# Tuning an antibody against a phage head-tail connector protein

A proline sits in a loop of the phage gp6-like head-tail connector protein from Spartinivicinus, just past a helix that mixes acidic and hydrophobic side chains. That loop and helix form much of the site for the antibody Fv studied here.

The target sequence: MLELNLVKKHLNIDEEITEDDAYVQVLIEAAIANFESTTQRPLVQDNPTDIAVVITREIEIGLLMLIGHWYNNRESVVIGGVVSELPLSTQTIWNKYRFKSL

The starting antibody: VH: QVQLVQSGAEVKKPGASVKVSCKAFGYNFLLYKIHWVRQAPGQGLEWVGWILPIAGITNYAQKFQGRVTMTRDTSISTAYMELSRLRSDDTAVYYCARPLWPGPTIGIWGQGTMVTVSS VL: DIQMTQSPSSVSASVGDRVTIACRASESIGFRVNWYQQRPGKAPQLLIYALSVLHSGVPSRFSGSGSGTDFTLTINSLQPEDFATYYCQQYKNNLYTFGGGTKLEIK

The two are predicted to dock like this:
């Protein structure tokens, strides 16, 4: 799973700068929840199932881009609350993991 | 090695308050929710709430709204649960617990703290 | 808060038996269910998370299944160490609810 300091590096925030750490941690949890609600699949560390998706480098990039989008736009994110539109790059990645209804 | 160590047993009278502590070892305390779960003697598990230490954000089960307060001291990596206006049916073992990773899956438990409420 | 109704409250079984334990949520929770095992005098231990994912070190005789509101824990070929109390637990919307528990006793 994404660690706070890895995400801060993606956001160009030095490790010593801690003013936004609580906000970034909320964004990390919200991004994971966004994947899970969009795909209807749990995101897990290992041991995939018919529905559970192991976090891959591609999914990590999608999460980082979504967090970057929210952080740079300074949007309000509440666990289980309102979220903005997905960036097109994140949407493309999430769509690969959605179950297809035909 | 990740470990949660709780304060010792408490005996309280009805109407009093109790504050149980949970000290974290071996990991970054700020990044993992601390859950509180209780179990009355011979009964099932009951979730009380969680706190996210980095933000101080809490979420409580509806049953405990207005009686429970969860706090933390980040300088000593310690979470607290305070339950007020105690009743005899608050007699239980109180566990603190942490997720396996930042997320919803509780997997690491403290040893439990017995709280006895009797006159 | 979402209710979790667990059944049966107790079951007697023999080593080698297959046992199923059911949980029902008061509203759809999707895959958001975990299962815990608790031995007498011990803290609970995670068995299964996210509906069906076995926690590290959990034997393959344990499995989880279901969807929406109806969930099942299955133990194939019961072993002596499996006699314990089992709890389901939902985690929708950062709120958590345990089922009432199922005590599995040796016959």
């Amino acid at each position: 799973m994404l660690e706070l300091n890895l995400v801060k590096k993606h956001l160009n925030i030095d490790e010593e700068i801690t003013e936004d750490d609580a906000y970034v941690q909320v964004l990390i949890e919200a991004a994971i929840a966004n994947f899970e609600s969009t795909t209807q699949r749990p995101l897990v560390q290992d041991n995939p199932t018919d529905i559970a998706v192991v976090i891959t480098r591609e999914i990590e990039i999608g999460l980082l881009m979504l967090i970057g989008h929210w952080y740079n736009n300074r949007e309000s994110v509440v666990i289980g609350g309102v979220v903005s539109e997905l960036p097109l790059s994140t949407q493309t990645i999430w769509n690969k993991y959605r179950f297809k209804s035909l | 090695q990740v470990q949660l160590v709780q304060s010792g047993a408490e005996v309280k009278k009805p109407g009093a308050s109790v504050k149980v502590s949970c000290k974290a070892f071996g990991y970054n305390f700020l990044l993992y929710k601390i859950h509180w779960v209780r179990q009355a003697p011979g009964q099932g598990l009951e979730w009380v709430g969680w706190i996210l230490p980095i933000a101080g954000i809490t979420n409580y089960a509806q049953k405990f709204q207005g009686r429970v307060t969860m706090t933390r001291d980040t300088s000593i990596s310690t979470a607290y649960m305070e339950l007020s206006r105690l009743r005899s049916d608050d007699t239980a073992v109180y566990y603190c617990a942490r997720p396996l990773w930042p997320g919803p899956t509780i997997g690491i438990w403290g040893q439990g703290t017995m709280v006895t409420v009797s006159s | 808060d979402i209710q979790m109704t667990q059944s049966p409250s107790s079951v007697s079984a023999s080593v080698g038996d297959r046992v199923t334990i059911a949980c029902r949520a008061s509203e759809s929770i999707g895959f958001r269910v975990n299962w815990y095992q608790q031995r007498p005098g011990k803290a609970p231990q995670l068995l299964i998370y996210a509906l069906s994912v076995l926690h590290s070190g959990v034997p393959s005789r344990f499995s989880g299944s279901g969807s929406g509101t109806d969930f099942t824990l299955t133990i194939n070929s019961l072993q002596p160490e499996d006699f314990a109390t089992y709890y389901c637990q939902q985690y929708k919307n950062n709120l958590y609810t345990f089922g009432g528990g199922t005590k599995l006793e040796i016959k």

All structures and binding effects described here are computed, and none has been measured. Antibody residues carry HC (heavy chain) or LC (light chain), and residues without a prefix belong to the target. Numbering runs sequentially along each chain.

In the starting model, HC Lys33 forms a salt bridge with Glu29, HC Ile54 rests on the same helix, and HC Trp101 lies against Met1 and Gln45. The light chain covers the loop around Pro42. Each variant is built on and compared with the baseline, the best design so far.

## 1. LC R32G

LC Arg32, in CDR-L1, only grazes Glu36 and Ser37. Replacing it with glycine lowers predicted affinity, so the starting design remains the baseline.

The variant has no reliable modelled pose. The arginine may offer a favorable charge near Glu36, or glycine may loosen the loop.

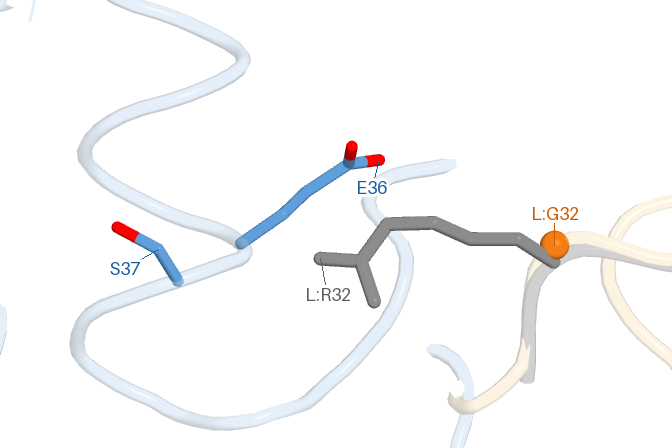
LC R32G near target Glu36 and Ser37, with the old side chain in gray, the new residue in orange and target residues in blue. The close-ups each come from a single predicted structure, whose polar contacts are dashed; only those that persist from model to model count as bonds in the text.

## 2. LC F31T

LC Phe31 lies against Glu36, Gln40, Arg41 and Pro42, where the helix gives way to the loop. With threonine in its place, predicted affinity is much lower, and the phenylalanine stays.

The model cannot place this variant with confidence. A small, polar side chain probably cannot cover the surface that the flat ring spans.

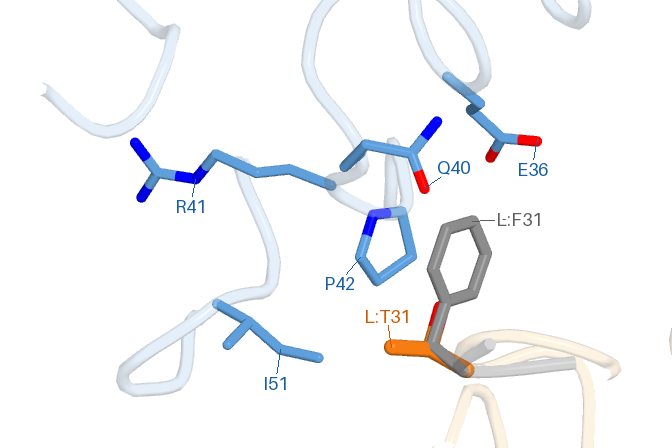
LC F31T, laid onto the baseline pose, beside target Glu36, Gln40, Arg41, Pro42 and Ile51.

## 3. HC P104R

HC Pro104, in CDR-H3, has no consistent contact with the target and becomes arginine. Predicted affinity is higher, and this variant becomes the baseline.

The arginine forms a salt bridge with Glu36 and a hydrogen bond to the backbone of Leu43. The gain likely comes from a side chain long enough to reach the target, with a positive tip suited to both a carboxylate and a backbone carbonyl.

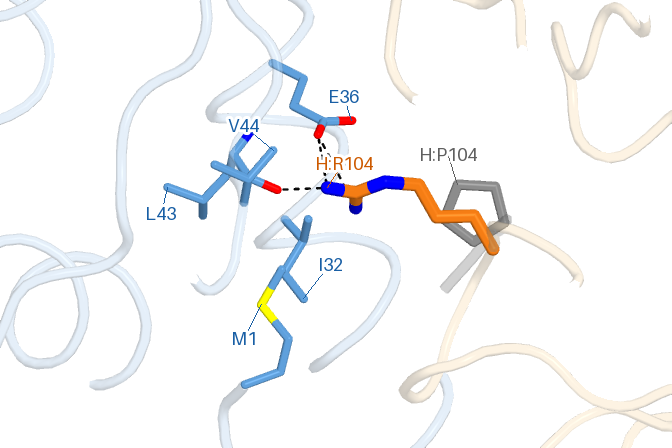
HC P104R with target Met1, Ile32, Glu36, Leu43 and Val44.

## 4. HC P102G

Another CDR-H3 proline, HC Pro102, brushes Gln25. Changing it to glycine gives far lower predicted affinity, and the mutation is dropped.

No dependable pose emerges, and so light a contact hardly explains the loss. Proline restricts the backbone while glycine frees it, so this residue may hold the loop in shape.

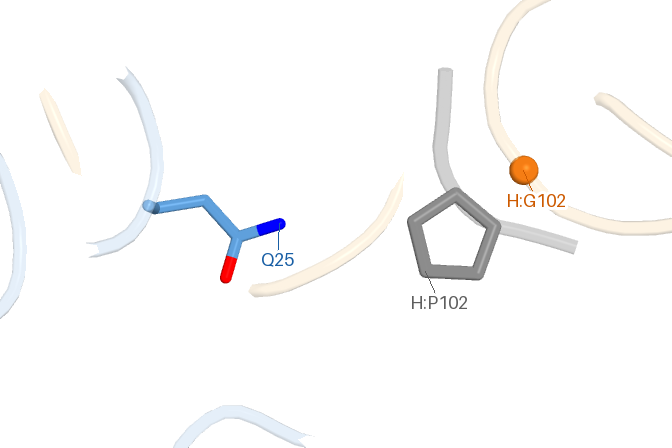
HC P102G beside target Gln25.

## 5. HC I54F

HC Ile54, in CDR-H2, sits against Asp21, Ala22 and Gln25. Phenylalanine here lowers predicted affinity, so the baseline keeps isoleucine.

The ring meets Ala22 and Val26 but gives up Asp21 and Gln25. Elsewhere, HC Pro102 settles against Gln25 and LC Ser52 against Thr49. The larger side chain seems to shift the fit, creating contacts that do not repay those lost.

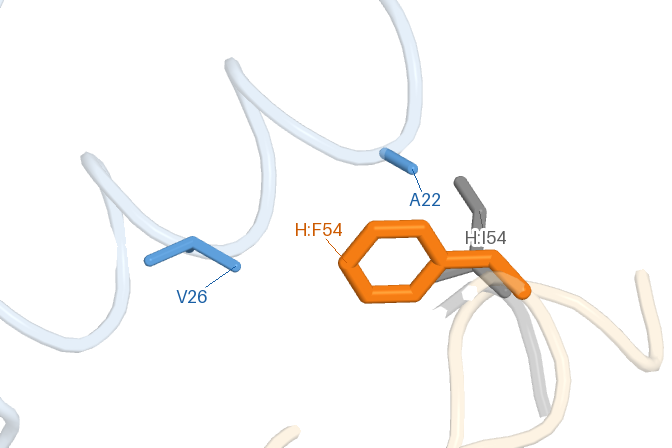
HC I54F near target Ala22 and Val26, with the baseline antibody laid onto the variant's pose.

## 6. LC L54H

LC Leu54, in CDR-L2, makes only glancing contact with Asn47. Histidine leaves predicted affinity essentially unchanged, and the mutation is not carried forward.

The new side chain touches Asn47 just as lightly. This position probably lies at the rim of the interface, where the swap matters little.

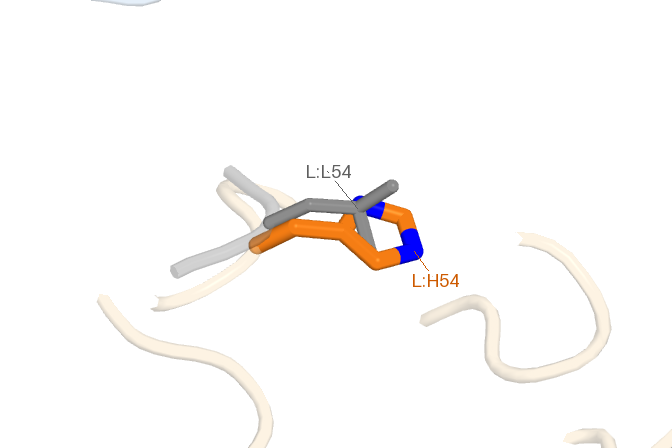
LC L54H, with no target residue close enough to be drawn.

## 7. HC W101L + HC P102L

Leucine replaces both HC Trp101, which rests on Gln45, and HC Pro102, which skims Gln25. Predicted affinity is lower, and neither mutation is kept.

HC Leu101 scarcely reaches Gln45, while HC Leu102 finds Met1. Losing the broad indole ring, the rigid proline or both could be responsible, and this pair cannot separate them.

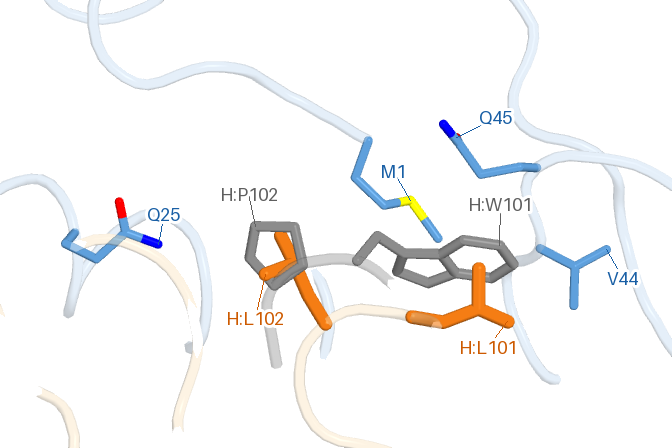
HC W101L + HC P102L with target Met1, Gln25, Val44 and Gln45.

## 8. HC W101S

HC Trp101 now changes alone, trading the ring that lies on Gln45 for serine. The result is lower predicted affinity, so the baseline holds.

Serine makes no lasting contact with the target. Together with the leucine pair, this suggests that the position needs a large side chain to reach the target's surface.

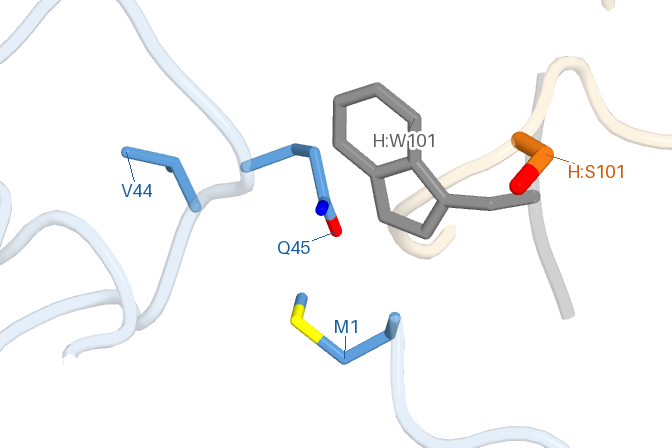
HC W101S with target Met1, Val44 and Gln45.

## 9. LC F31A

Alanine removes the ring with which LC Phe31 covers Glu36, Gln40, Arg41 and Pro42. Predicted affinity is far lower, and the variant is set aside.

As with threonine, the pose is uncertain. Since alanine is nonpolar, the missing ring is a likelier explanation for both results than threonine's hydroxyl.

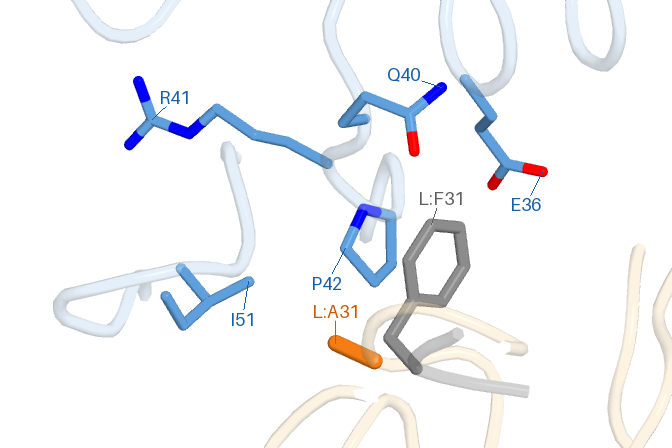
LC F31A with target Glu36, Gln40, Arg41, Pro42 and Ile51.

## 10. HC G103F + LC Y49Q

HC Gly103, which just reaches Glu29, becomes phenylalanine, while the framework residue LC Tyr49, which leans on Val44, becomes glutamine. Together they give higher predicted affinity, and both enter the baseline.

HC Phe103 lies against Glu29 and Ile32, whereas LC Gln49 has no stable target contact. HC Leu31 now rests on Gln25 and hydrogen-bonds to it through its own backbone, and HC Trp101 reaches Ile32. A ring covering hydrophobic helix surface is a plausible source of the gain, but neither mutation is tested alone.

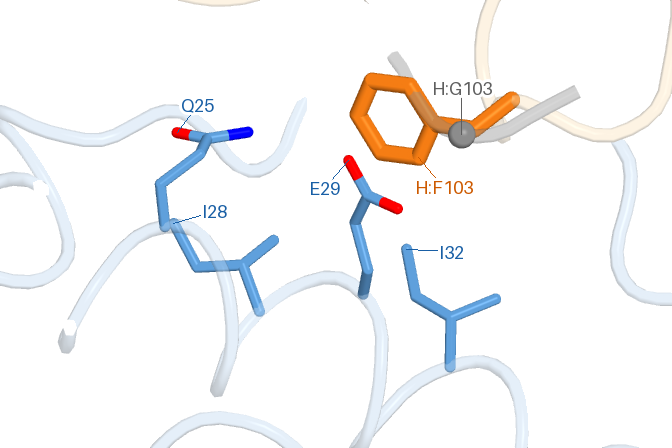
HC G103F with target Gln25, Ile28, Glu29 and Ile32.

## 11. LC F31I + LC L54N

In this baseline, LC Phe31 touches Ile51 as well as Glu36, Gln40, Arg41 and Pro42, and LC Leu54 still grazes Asn47. They become isoleucine and asparagine, respectively. Predicted affinity is much lower, and both mutations are discarded.

LC Ile31 keeps only Arg41 and Pro42, and LC Asn54 has no regular target partner. Earlier variants at these positions point to the lost ring as the likelier cause, though the asparagine may contribute.

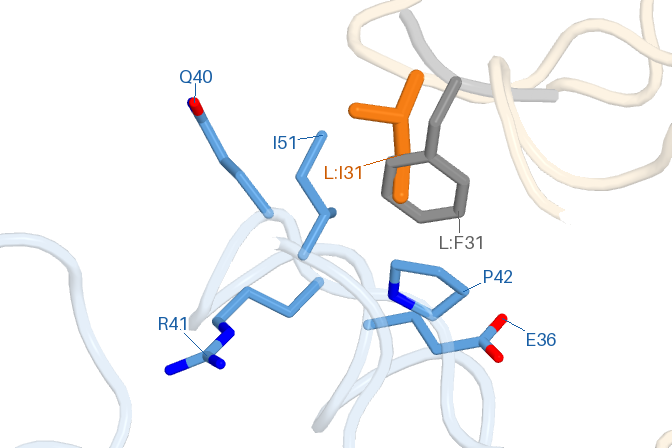
LC F31I with target Glu36, Gln40, Arg41, Pro42 and Ile51.

## 12. HC P99T

HC Pro99, at the base of CDR-H3, makes no persistent target contact. With threonine there, predicted affinity is higher, and the baseline takes on the mutation.

Threonine does not engage the target either, but contacts change elsewhere. HC Tyr32 gains a hydrogen bond to Glu3, and LC Ser52 gains one to Thr49. HC Trp101 exchanges Ile32 for Val44, and HC Leu31 loses its packing against Gln25. The effect is probably indirect, with a less constrained loop base letting the antibody seat differently.

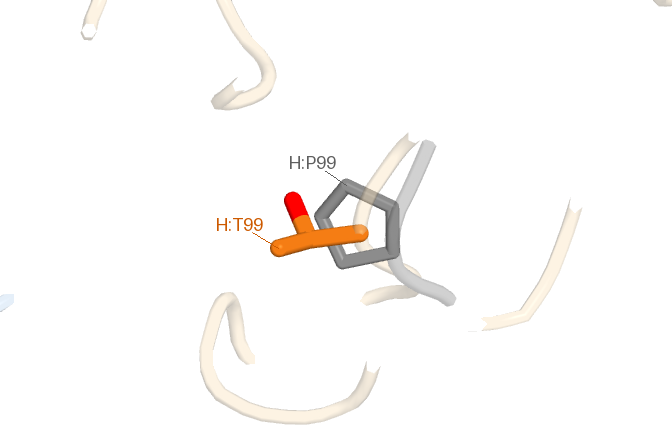
HC P99T, with no target residue near enough to be shown.

## 13. HC K33H + LC V53F

Histidine replaces HC Lys33, the salt-bridge partner of Glu29, and phenylalanine replaces LC Val53, which sits against Val44. This combination has far lower predicted affinity, leaving the baseline as it is.

The model yields no trustworthy pose. Histidine is shorter than lysine and mostly neutral, so it would likely weaken the salt bridge, while phenylalanine may crowd the target loop. Either or both could account for the drop.

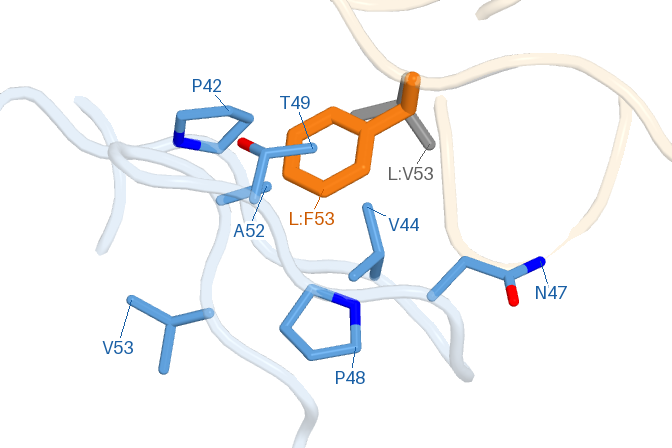
LC V53F, laid onto the baseline pose, near target residues including Pro42, Val44, Asn47 and Thr49.

## 14. LC V53W

LC Val53, in contact with Val44, changes on its own to tryptophan. Predicted affinity is much lower, so valine stays.

The tryptophan keeps Val44, adds Asp46 and hydrogen-bonds to the backbone of Asp46 and Asn47. However, HC Tyr32 loses its bond to Glu3, and HC Trp101, though it regains Ile32, loses contact with Leu43 and a hydrogen bond to the Leu2 backbone. Bulk here appears to buy local contacts at the heavy chain's expense, which could also apply to the phenylalanine in variant 13.

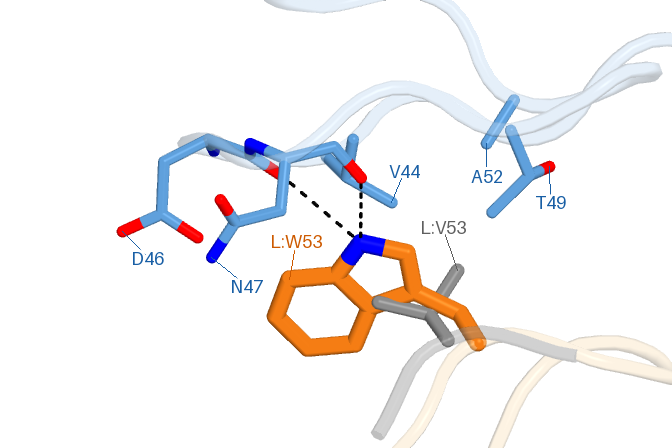
LC V53W with target Val44, Asp46, Asn47, Thr49 and Ala52.

## 15. HC Y32N

HC Tyr32, in CDR-H1, hydrogen-bonds to Glu3. Asparagine in its place lowers predicted affinity, and the baseline retains tyrosine.

Asparagine can also donate hydrogen bonds, but it makes no steady contact here, probably because it is too short. Hydrogen bonds also disappear between HC Leu31 and Gln25, HC Trp101 and Leu2, and LC Ser52 and Thr49. New packing of HC Leu31 on Gln25 and HC Trp101 on Ile32 apparently does not compensate.

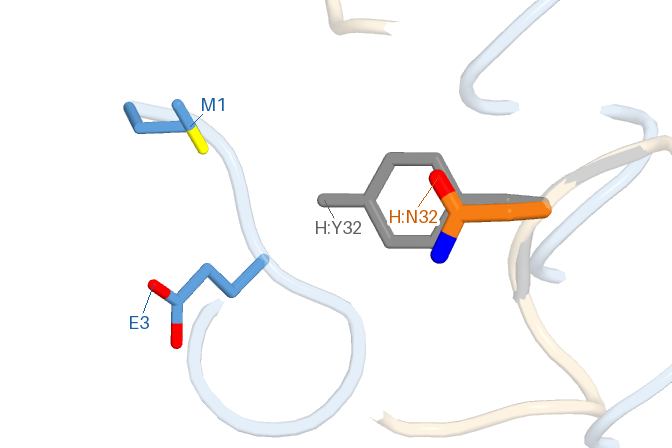
HC Y32N with target Met1 and Glu3.

## 16. LC F31L

Leucine takes the place of LC Phe31, which spans Glu36, Gln40, Arg41, Pro42 and Ile51. Predicted affinity is far lower, and the baseline is unchanged.

Leucine holds only Pro42. The hydrogen bonds from HC Tyr32 to Glu3 and HC Trp101 to Leu2 are lost, as is the contact of LC Leu51 with Ile51, although HC Ala55 meets Ala22 and HC Trp101 meets Ile32. Hydrophobicity alone seems insufficient: all the substitutions tried here point to a need for the ring's breadth.

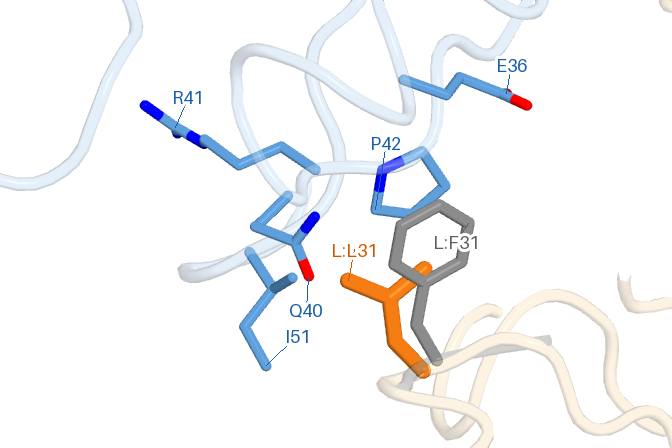
LC F31L with target Glu36, Gln40, Arg41, Pro42 and Ile51.

## The resulting design

The best design is variant 12, which carries HC P99T + HC G103F + HC P104R + LC Y49Q. Its predicted affinity is much higher than that of the starting antibody, and its interface is modelled with confidence.

Its sequence: VH: QVQLVQSGAEVKKPGASVKVSCKAFGYNFLLYKIHWVRQAPGQGLEWVGWILPIAGITNYAQKFQGRVTMTRDTSISTAYMELSRLRSDDTAVYYCARTLWPFRTIGIWGQGTMVTVSS VL: DIQMTQSPSSVSASVGDRVTIACRASESIGFRVNWYQQRPGKAPQLLIQALSVLHSGVPSRFSGSGSGTDFTLTINSLQPEDFATYYCQQYKNNLYTFGGGTKLEIK

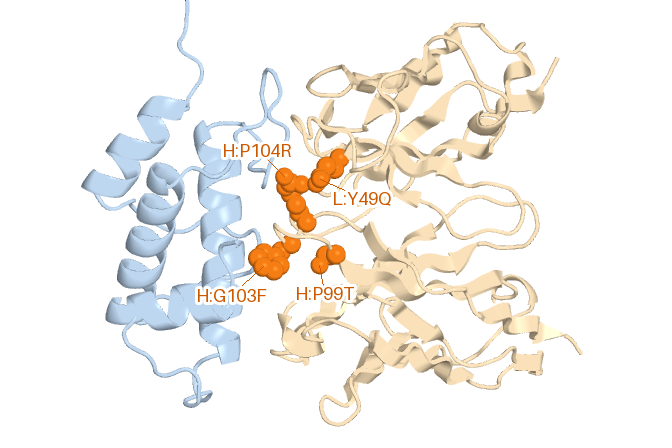
The whole final complex, with the target in pale blue, the antibody in pale orange and side chains that differ from the start as orange spheres.

## What this target wants from a binder

The predictions favor broad aromatic side chains. The clearest case is LC Phe31 over Pro42 and its neighbors. In the final model, HC Trp101 covers Met1, Leu43, Val44, Gln45 and Ile55 and bonds to the Leu2 backbone. HC Phe103 covers Ile28, Glu29 and Ile32, though its benefit is seen only alongside LC Y49Q.

They also favor long side chains that reach the target's glutamates: HC Arg104 for Glu36, HC Tyr32 for Glu3 and, less certainly, HC Lys33 for Glu29. The shape of CDR-H3 appears to matter too, with proline preferred over glycine at HC position 102 but threonine over proline at HC position 99.

The predictions disfavor shrinking LC Phe31, HC Tyr32 or HC Trp101, and replacing LC Arg32 with glycine. At HC Ile54 and LC Val53, they favor compact, branched side chains over large rings, even when a ring makes new contacts of its own.